# Substitutions in a nanobody against a bacterial YCII-related domain-containing protein

Target, a YCII-related domain-containing protein: MYLVNIILKPQAAQAENAAEMFDRHRAWFADYFQKDRFLMLAPYLDQEHAGVIIARAKNRAELDNILAEDVYYPDLADYEVREFKAAMAADARPFQGQ

Starting nanobody, numbered sequentially along the chain: DVQLVESGGGLVQAGGSLRLSCAASGFTFEDYLMYWGRQAPGKGREWVSDITSISGRTYYASSVKGRFTISRDNAKNTLYLQMNNLKPEDTALYYCVKRWAFNQEDEDVWGQGTQVTVSS

In silico complex, binder last:
Amino acid sequence: MYLVNIILKPQAAQAENAAEMFDRHRAWFADYFQKDRFLMLAPYLDQEHAGVIIARAKNRAELDNILAEDVYYPDLADYEVREFKAAMAADARPFQGQ
Amino acid sequence: DVQLVESGGGLVQAGGSLRLSCAASGFTFEDYLMYWGRQAPGKGREWVSDITSISGRTYYASSVKGRFTISRDNAKNTLYLQMNNLKPEDTALYYCVKRWAFNQEDEDVWGQGTQVTVSS
């Protein structure tokens, strides 16, 4: 499993078409969430235009292909990736939005 | 090895239609965002339209929106561009392009192109 930390660059947030790009970005993670490839998307509360994704992929190359479909890739956001193994996990759906 | 072979170009009158095809091989086609680019004589390369892998969402340059339709057939490893109401400004060499993954190559993979010429 992978943690993906995504931080938009100022150029993305200040672009004339920023709203259209953000809509495409939202469609991208919604599609992968619906297909059970993204298990959680969490915007940071202490940093604007930044968030974390918990993702499932067979390997890093498959994850990189998924990230390459995001409208901000490669130059309009920073993507930090860490691979991990879930040792324990709870059902977080009852607490969505908290 | 990745291969992208475009076809379906030609000479057409303004207001006419063409359908471009791209036969893809050497990679798992269904896993990649694919797009069409074009290059008019004496101009740089320009993005035209793309289609996402997982849900098949489509996006278009403003100059072709409403006239062009991108599609894919994953069973046939084929990308399509239906071009309607063609204008002389659409004259270009049209390329099928595979999106580059971060840790594999330095740049997107481009085909050889198929020529589209729209006469007035």
């Amino acid at each position: 499993m992978y943690l993906v930390n995504i931080i938009l660059k100022p150029q993305a947030a200040q672009a004339e078409n920023a709203a259209e790009m953000f809509d495409r970005h939202r469609a991208w993670f919604a599609d992968y969430f619906q297909k059970d490839r993204f298990l959680m998307l969490a915007p940071y509360l202490d940093q604007e235009h930044a968030g974390v994704i918990i993702a499932r992929a067979k390997n890093r190359a498959e994850l990189d292909n998924i990230l390459a479909e995001d409208v901000y890739y490669p130059d309009l956001a920073d993507y930090e990736v860490r691979e991990f193994k879930a040792a324990m996990a709870a059902d977080a759906r009852p607490f969505q939005g908290q | 090895d990745v291969q992208l072979v475009e076809s379906g170009g030609g000479l057409v009158q303004a207001g006419g239609s063409l359908r471009l095809s791209c036969a893809a091989s050497g990679f798992t086609f269904e896993d990649y965002l694919m797009y069409w680019g074009r290059q008019a004589p004496g101009k740089g390369r320009e993005w035209v339209s793309d289609i996402t892998s997982i849900s098949g969402r489509t996006y278009y340059a403003s100059s072709v929106k409403g006239r062009f339709t991108i599609s894919r057939d994953n069973a046939k490893n084929t990308l399509y561009l239906q071009m309607n109401n063609l204008k002389p400004e659409d004259t270009a060499l049209y390329y099928c392009v595979k999106r580059w993954a971060f840790n594999q190559e330095d740049e997107d993979v481009w085909g050889q192109g198929t020529q589209v010429t729209v006469s007035s």

All structures and binding outcomes here are computed predictions; none has been measured in a laboratory.

## 1. T52K

Q: Does binding rise after T52K in the binder's CDR2?

A: No, it is predicted to fall. T52 only grazes target E69, and the lysine mutant has no reliable modelled pose. A positive charge near a glutamate looks attractive, but lysine may be too long for this spot. The starting design remains the parent, on which the next mutant is built.

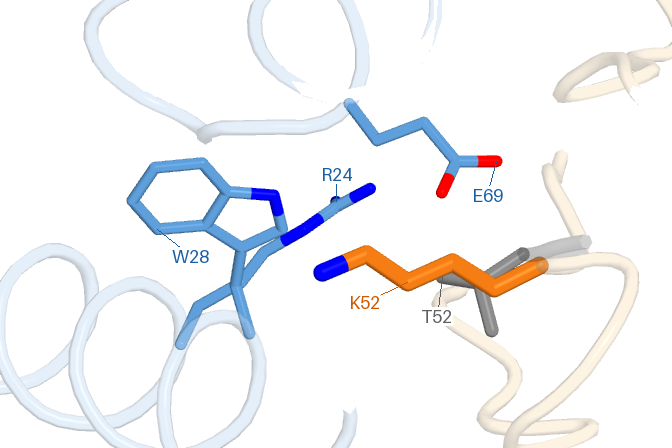
T52K laid onto the parent's pose, with the old side chain gray, the new one orange, and target R24, W28 and E69 blue. The close-ups each come from a single predicted structure, whose polar contacts are dashed; a bond that most other predictions lack is treated as absent in the text.

## 2. R57F

Q: Should we expect R57F in CDR2 to boost binding?

A: No, expect a decline. R57 rests against target A27 and D31 and forms a salt bridge with that aspartate. The mutant cannot be placed with confidence, but phenylalanine has no charge to offer, so losing the bridge is a plausible cost. Arginine stays.

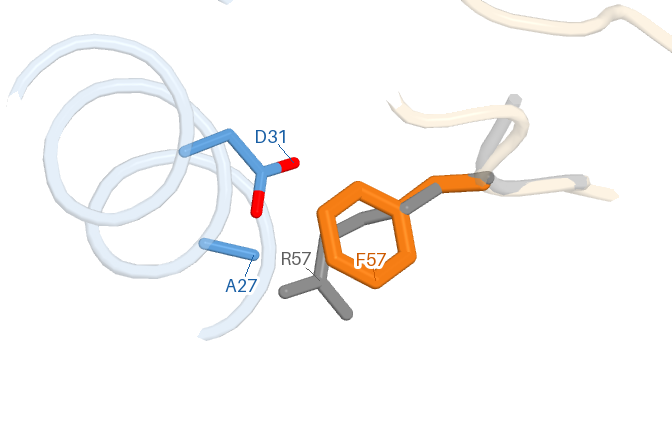
R57F overlaid on the parent's pose, beside target A27 and D31.

## 3. I54Y

Q: Does the CDR2 mutant I54Y bind the target more tightly than the parent?

A: No, predicted binding is weaker. I54 lies against target Y32 and K35, whose ring and long aliphatic stem suit a nonpolar partner. Tyrosine yields no dependable pose, perhaps because its ring is too bulky here, and isoleucine is kept.

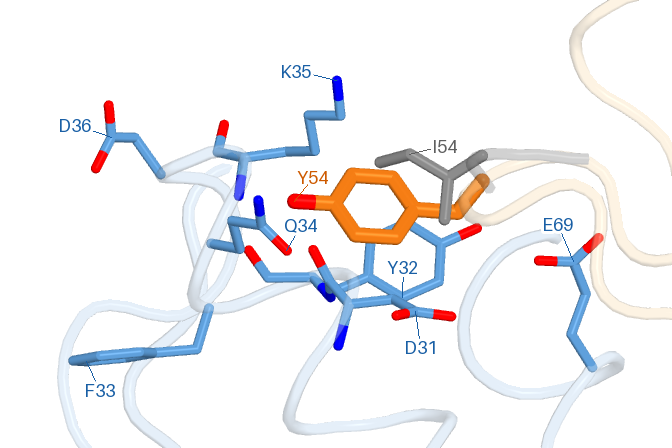
I54Y on the parent's pose, among target residues including D31, Y32, K35 and E69.

## 4. I54M

Q: In which direction does I54M shift affinity for the target?

A: Downward, according to the prediction. The mutant's placement is uncertain, so we cannot tell whether contact with target Y32 and K35 survives. Methionine is nonpolar but unbranched and flexible, which suggests that isoleucine's shape matters as well as its hydrophobicity. The parent stands.

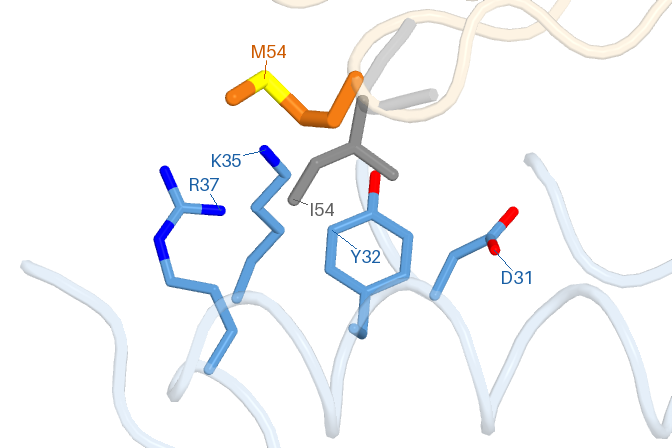
I54M superimposed on the parent's pose, with target D31, Y32, K35 and R37.

## 5. Q104G

Q: Does binding rise after Q104G in CDR3?

A: Yes, it is predicted to rise. Q104 has no lasting contact with the target, whereas G104 hydrogen-bonds through its backbone to target Y73. Glycine allows backbone angles that other residues resist, and may let the loop settle closer. This mutant becomes the parent.

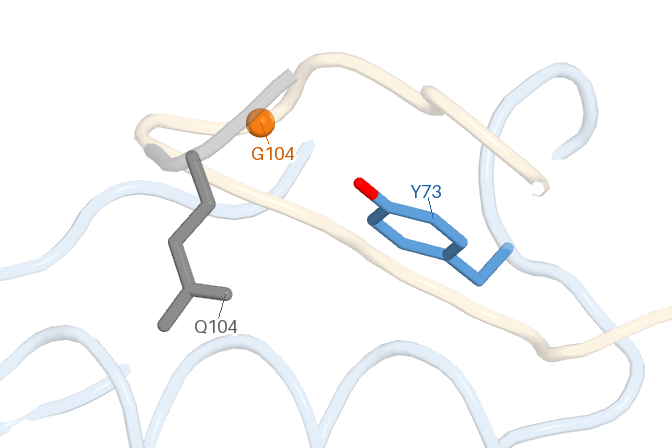
Q104G beside target Y73, with the old binder laid onto the new pose.

## 6. N103W

Q: Should we expect a boost from N103W, one position earlier in CDR3?

A: No, expect a steep decline. N103 just brushes target D64, and with tryptophan no trustworthy pose emerges. Light contact need not mean spare room: the large indole may crowd the target helix or distort the loop. Asparagine stays.

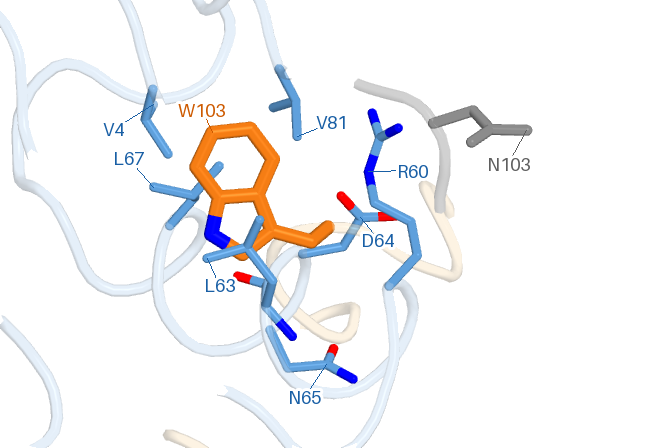
N103W on the parent's pose, near target residues including L63, D64, N65 and L67.

## 7. D106L

Q: Does the CDR3 mutant D106L hold the target more tightly than the parent?

A: Yes, it is predicted to bind far more tightly. D106 scarcely reaches target Y73 and P74, while L106 packs against both. These rings offer a largely nonpolar surface, which probably suits leucine better than a charged group that is costly to pull out of water. The gain comes even though binder R99 loses its hydrogen bond to the backbone of target A68. D106L joins Q104G in the parent.

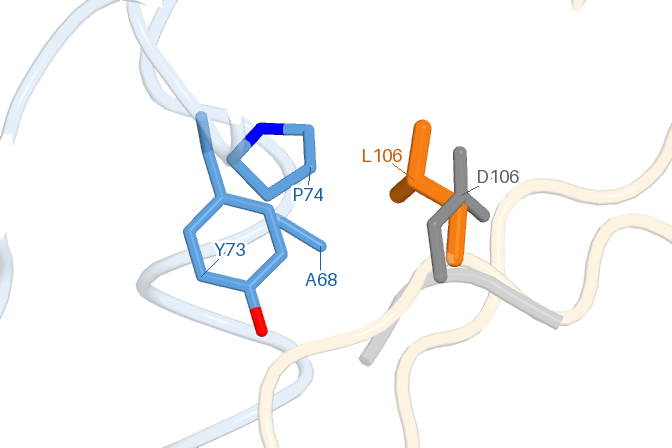
D106L with target A68, Y73 and P74.

## 8. L33K

Q: Which way does L33K in CDR1 move affinity?

A: Downward; predicted affinity drops sharply. Like leucine, K33 lies against target E69 and hydrogen-bonds to it through the binder's backbone. However, it also brings a positive charge close to target R24. With the old contacts intact, repulsion is the likely explanation. Leucine is retained.

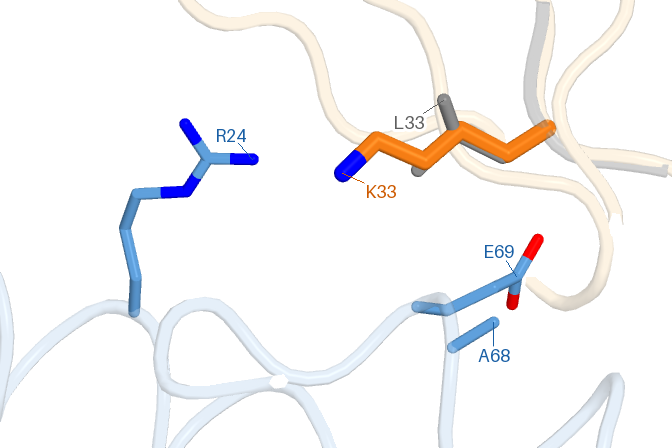
L33K with target R24, A68 and E69.

## 9. A101Y

Q: Does binding increase after A101Y in CDR3?

A: No, it falls a long way in the prediction. A101 nestles against target D64 and Y73, and its backbone hydrogen-bonds to target N65. The tyrosine mutant finds no convincing pose, plausibly because a space that fits a methyl group cannot take a ring. The parent is unchanged.

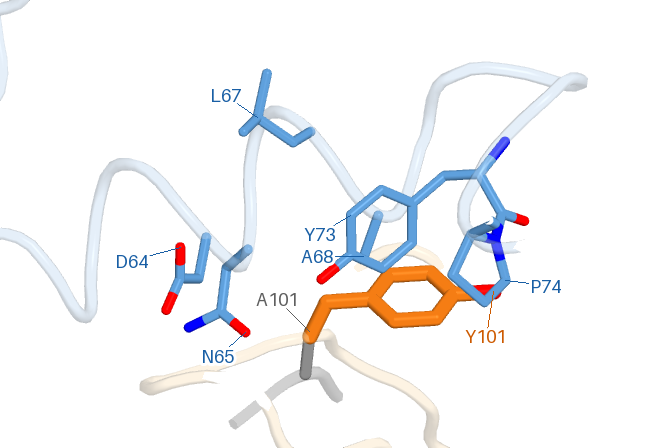
A101Y laid onto the parent's pose, with target residues including D64, N65, Y73 and P74.

## 10. W100Y

Q: Should we expect W100Y in CDR3 to strengthen binding?

A: Yes, a boost is predicted. Both aromatic residues make only glancing contact with target N65, so the local contacts do not explain it. Elsewhere, binder R99 regains its hydrogen bond to the backbone of target A68, hinting that the smaller ring helps its neighbour sit well. W100Y is carried forward with Q104G and D106L.

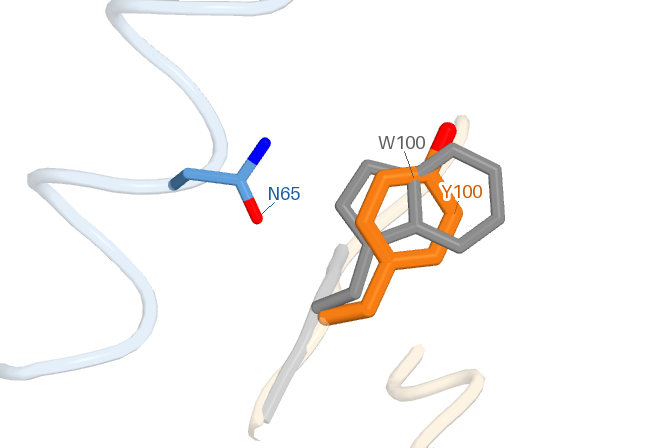
W100Y next to target N65.

## 11. I54P

Q: Does the CDR2 mutant I54P bind more tightly than this new parent?

A: No, modelled binding is much weaker. Proline keeps contact with target K35 but trades target Y32 for target D31 and Q34. Binder S55 also switches from packing against target D31 to hydrogen-bonding with it. Losing the aromatic partner may be the cost, along with proline's constraint on the backbone. Isoleucine stays.

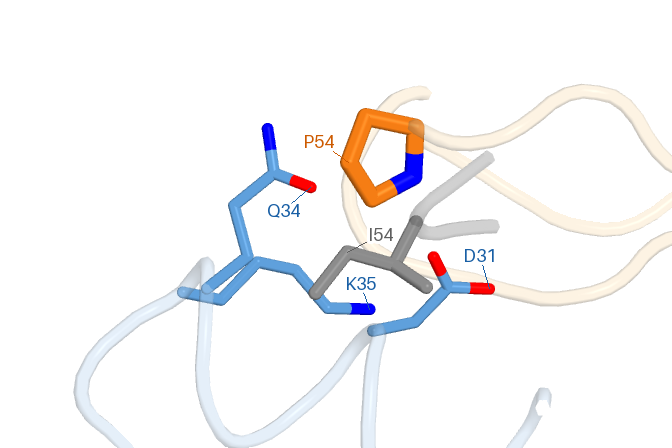
I54P with target D31, Q34 and K35, the old binder overlaid on the new pose.

## 12. S55E

Q: In which direction does S55E in CDR2 shift affinity?

A: In neither; predicted affinity is about the same. Glutamate preserves serine's packing against target D31 and adds a salt bridge to target K35. The benefit may be offset by the cost of desolvating the charge, or of placing it beside an aspartate. The parent keeps serine.

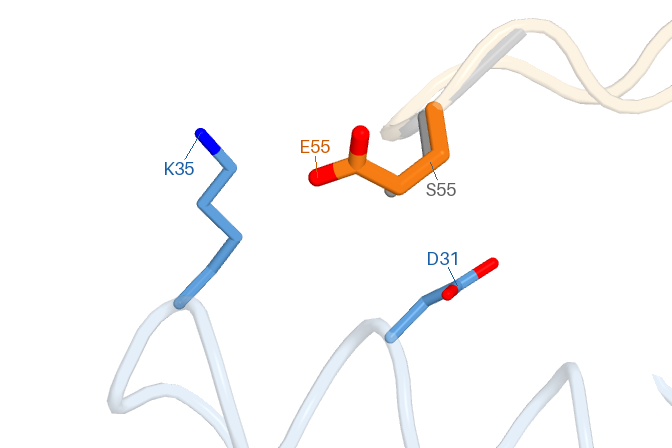
S55E with target D31 and K35.

## 13. L33K with Y100 present

Q: Does binding rise after L33K, now that the parent carries W100Y?

A: No, it is again predicted to fall steeply. K33 retains leucine's contacts with target E69 and still sits near the like charge of target R24. Binder S55 gains a hydrogen bond to target D31, while binder R99 loses its bond to the backbone of target A68. The charge conflict appears in both backgrounds, strengthening the case for repulsion. Leucine remains.

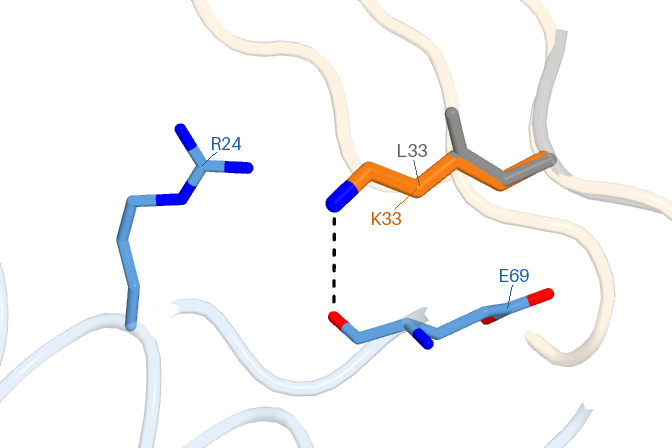
L33K alongside target R24 and E69.

## 14. D50K

Q: Should we expect D50K in CDR2 to boost binding?

A: No, expect a large decline. D50 forms a salt bridge with target R24, and the mutant has no well-defined pose. Reversing the charge presumably turns attraction into repulsion from the same arginine that binder K33 approaches. Aspartate is kept.

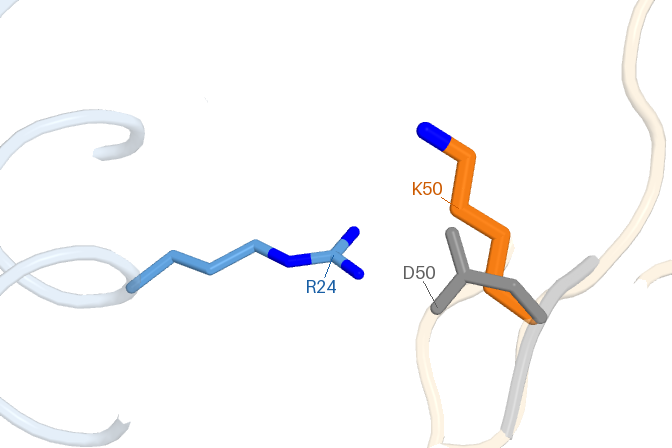
D50K placed on the parent's pose, beside target R24.

## 15. R57W

Q: Is the CDR2 mutant R57W a tighter binder than the parent?

A: No, its computed binding is weaker. Tryptophan lies across target D23, R24 and A27, but gives up arginine's packing and salt bridge with target D31, and the pose shifts. The backbone of binder D31 now hydrogen-bonds to target Y32 and K35, and binder Y32 moves from target N65 to E69. Binder S53 loses its hydrogen bond to target Y32 and its backbone bond to target E69.

Both aromatic replacements fare worse than arginine, suggesting that ring packing does not make up for the charge pair. R57 stays.

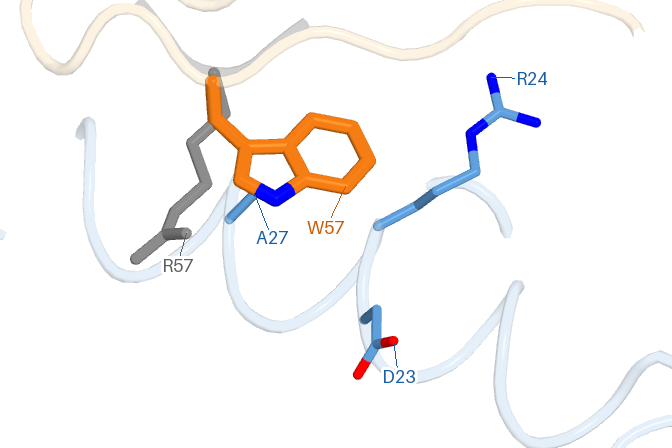
R57W with target D23, R24 and A27, the old binder superimposed on the new pose.

## 16. G104L

Q: Which way does G104L in CDR3 move affinity?

A: Downward; affinity is predicted to drop. In this parent G104 only skims target Y73 and P74, whereas leucine packs against Y73 and makes a backbone hydrogen bond to it. These added contacts do not explain a loss. Since glycine outperforms both glutamine and leucine, its small size or backbone freedom may matter more than that bond. Glycine is retained.

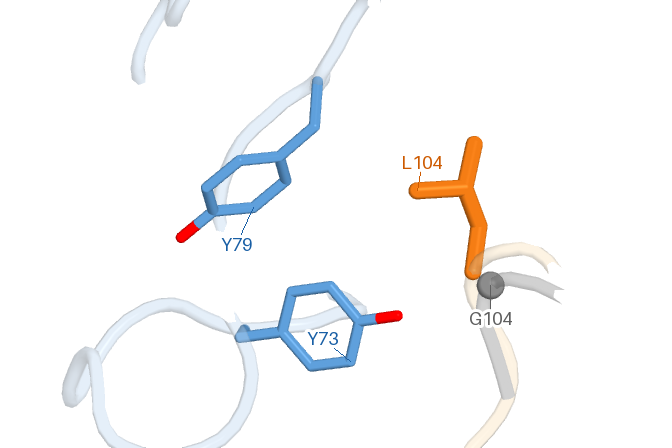
G104L with target Y73 and Y79.

## 17. I54L

Q: Does binding rise after I54L in CDR2?

A: No, a large fall is predicted. Leucine touches target Q34 and K35 but, like proline, leaves target Y32. Binder Y32 also loses its packing against target N65, and binder S55 exchanges packing for a hydrogen bond to target D31. Leucine and isoleucine are isomers, so the position of the branch appears to be what counts. The parent stands.

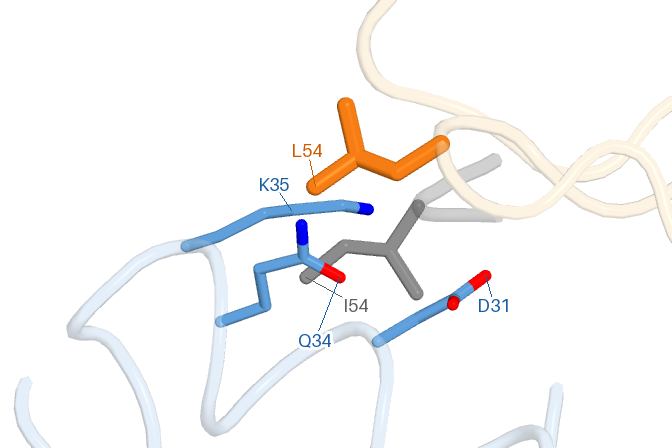
I54L with target D31, Q34 and K35, the old binder laid onto the new pose.

## 18. Y59W

Q: Should we expect a boost from Y59W in CDR2?

A: No, expect essentially no change. Tryptophan keeps tyrosine's contact with target R24 and extends to target A27. Meanwhile, packing against target D31 passes from binder R57 to binder I54. The larger ring seems to be tolerated without a net benefit, and tyrosine stays.

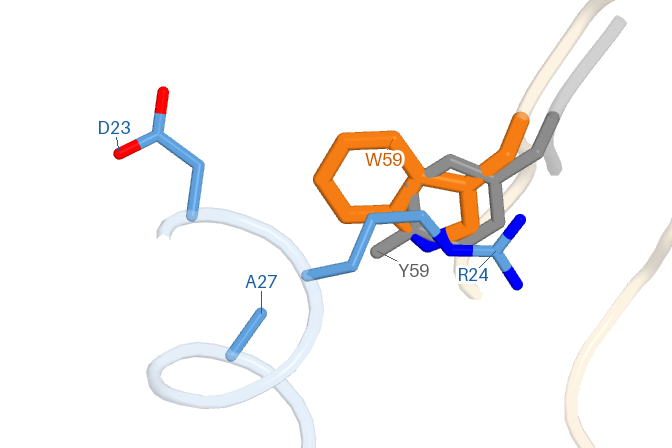
Y59W with target D23, R24 and A27.

## 19. A101Y with Y100 present

Q: With tyrosine now at binder position 100, does A101Y bind more tightly than the parent?

A: No, predicted binding is again far weaker. Alanine still fits against target D64 and Y73, with its backbone bonded to target N65, and the mutant again lacks a reliable pose. A smaller neighbour apparently frees no room for a ring here. Alanine is kept.

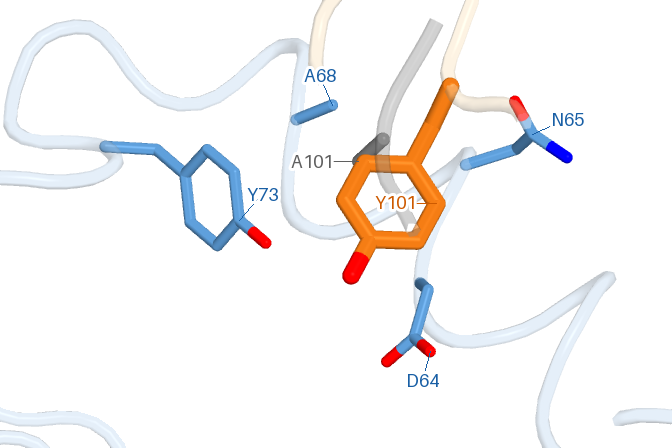
A101Y overlaid on the parent's pose, with target D64, N65, A68 and Y73.

## The final design and what the target wants

The best design carries W100Y, Q104G and D106L. It has a confidently modelled interface and is predicted to bind far better than the starting nanobody.

Final sequence: DVQLVESGGGLVQAGGSLRLSCAASGFTFEDYLMYWGRQAPGKGREWVSDITSISGRTYYASSVKGRFTISRDNAKNTLYLQMNNLKPEDTALYYCVKRYAFNGELEDVWGQGTQVTVSS

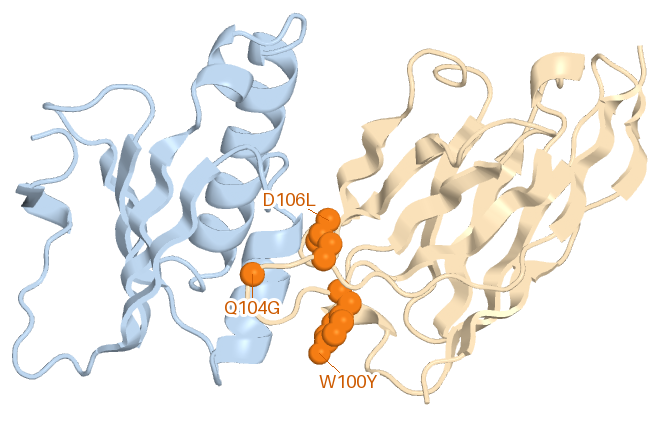
The whole final complex, with the target pale blue, the binder pale orange, and the substitutions W100Y, Q104G and D106L as orange spheres.

Along the target's helical face from R24 to K35, the predictions favor complementary charges and a precise fit. Binder D50 pairs with target R24, and binder R57 with target D31. Binder position 54 prefers isoleucine, set against target Y32 and K35, over tyrosine, methionine, proline or leucine. There is more latitude at binder position 55, which accepts serine or glutamate, and at 59, which accepts tyrosine or tryptophan.

Around target A68 and E69, the modelled interface uses the nonpolar side chain of binder L33 and hydrogen bonds from binder S53 and R99, while binder Y32 rests on target N65. Of these, only L33 is tested by substitution. In CDR3, the predictions favor a small alanine at 101, glycine at 104, tyrosine over tryptophan at 100, and especially a nonpolar leucine at 106 against target Y73 and P74.

They disfavor lysine at binder positions 33, 50 and 52, aromatic replacements for R57, and bulky rings at 101 or 103. An extra contact alone does not ensure better predicted binding: the side chain also needs a charge and shape that suit its surroundings.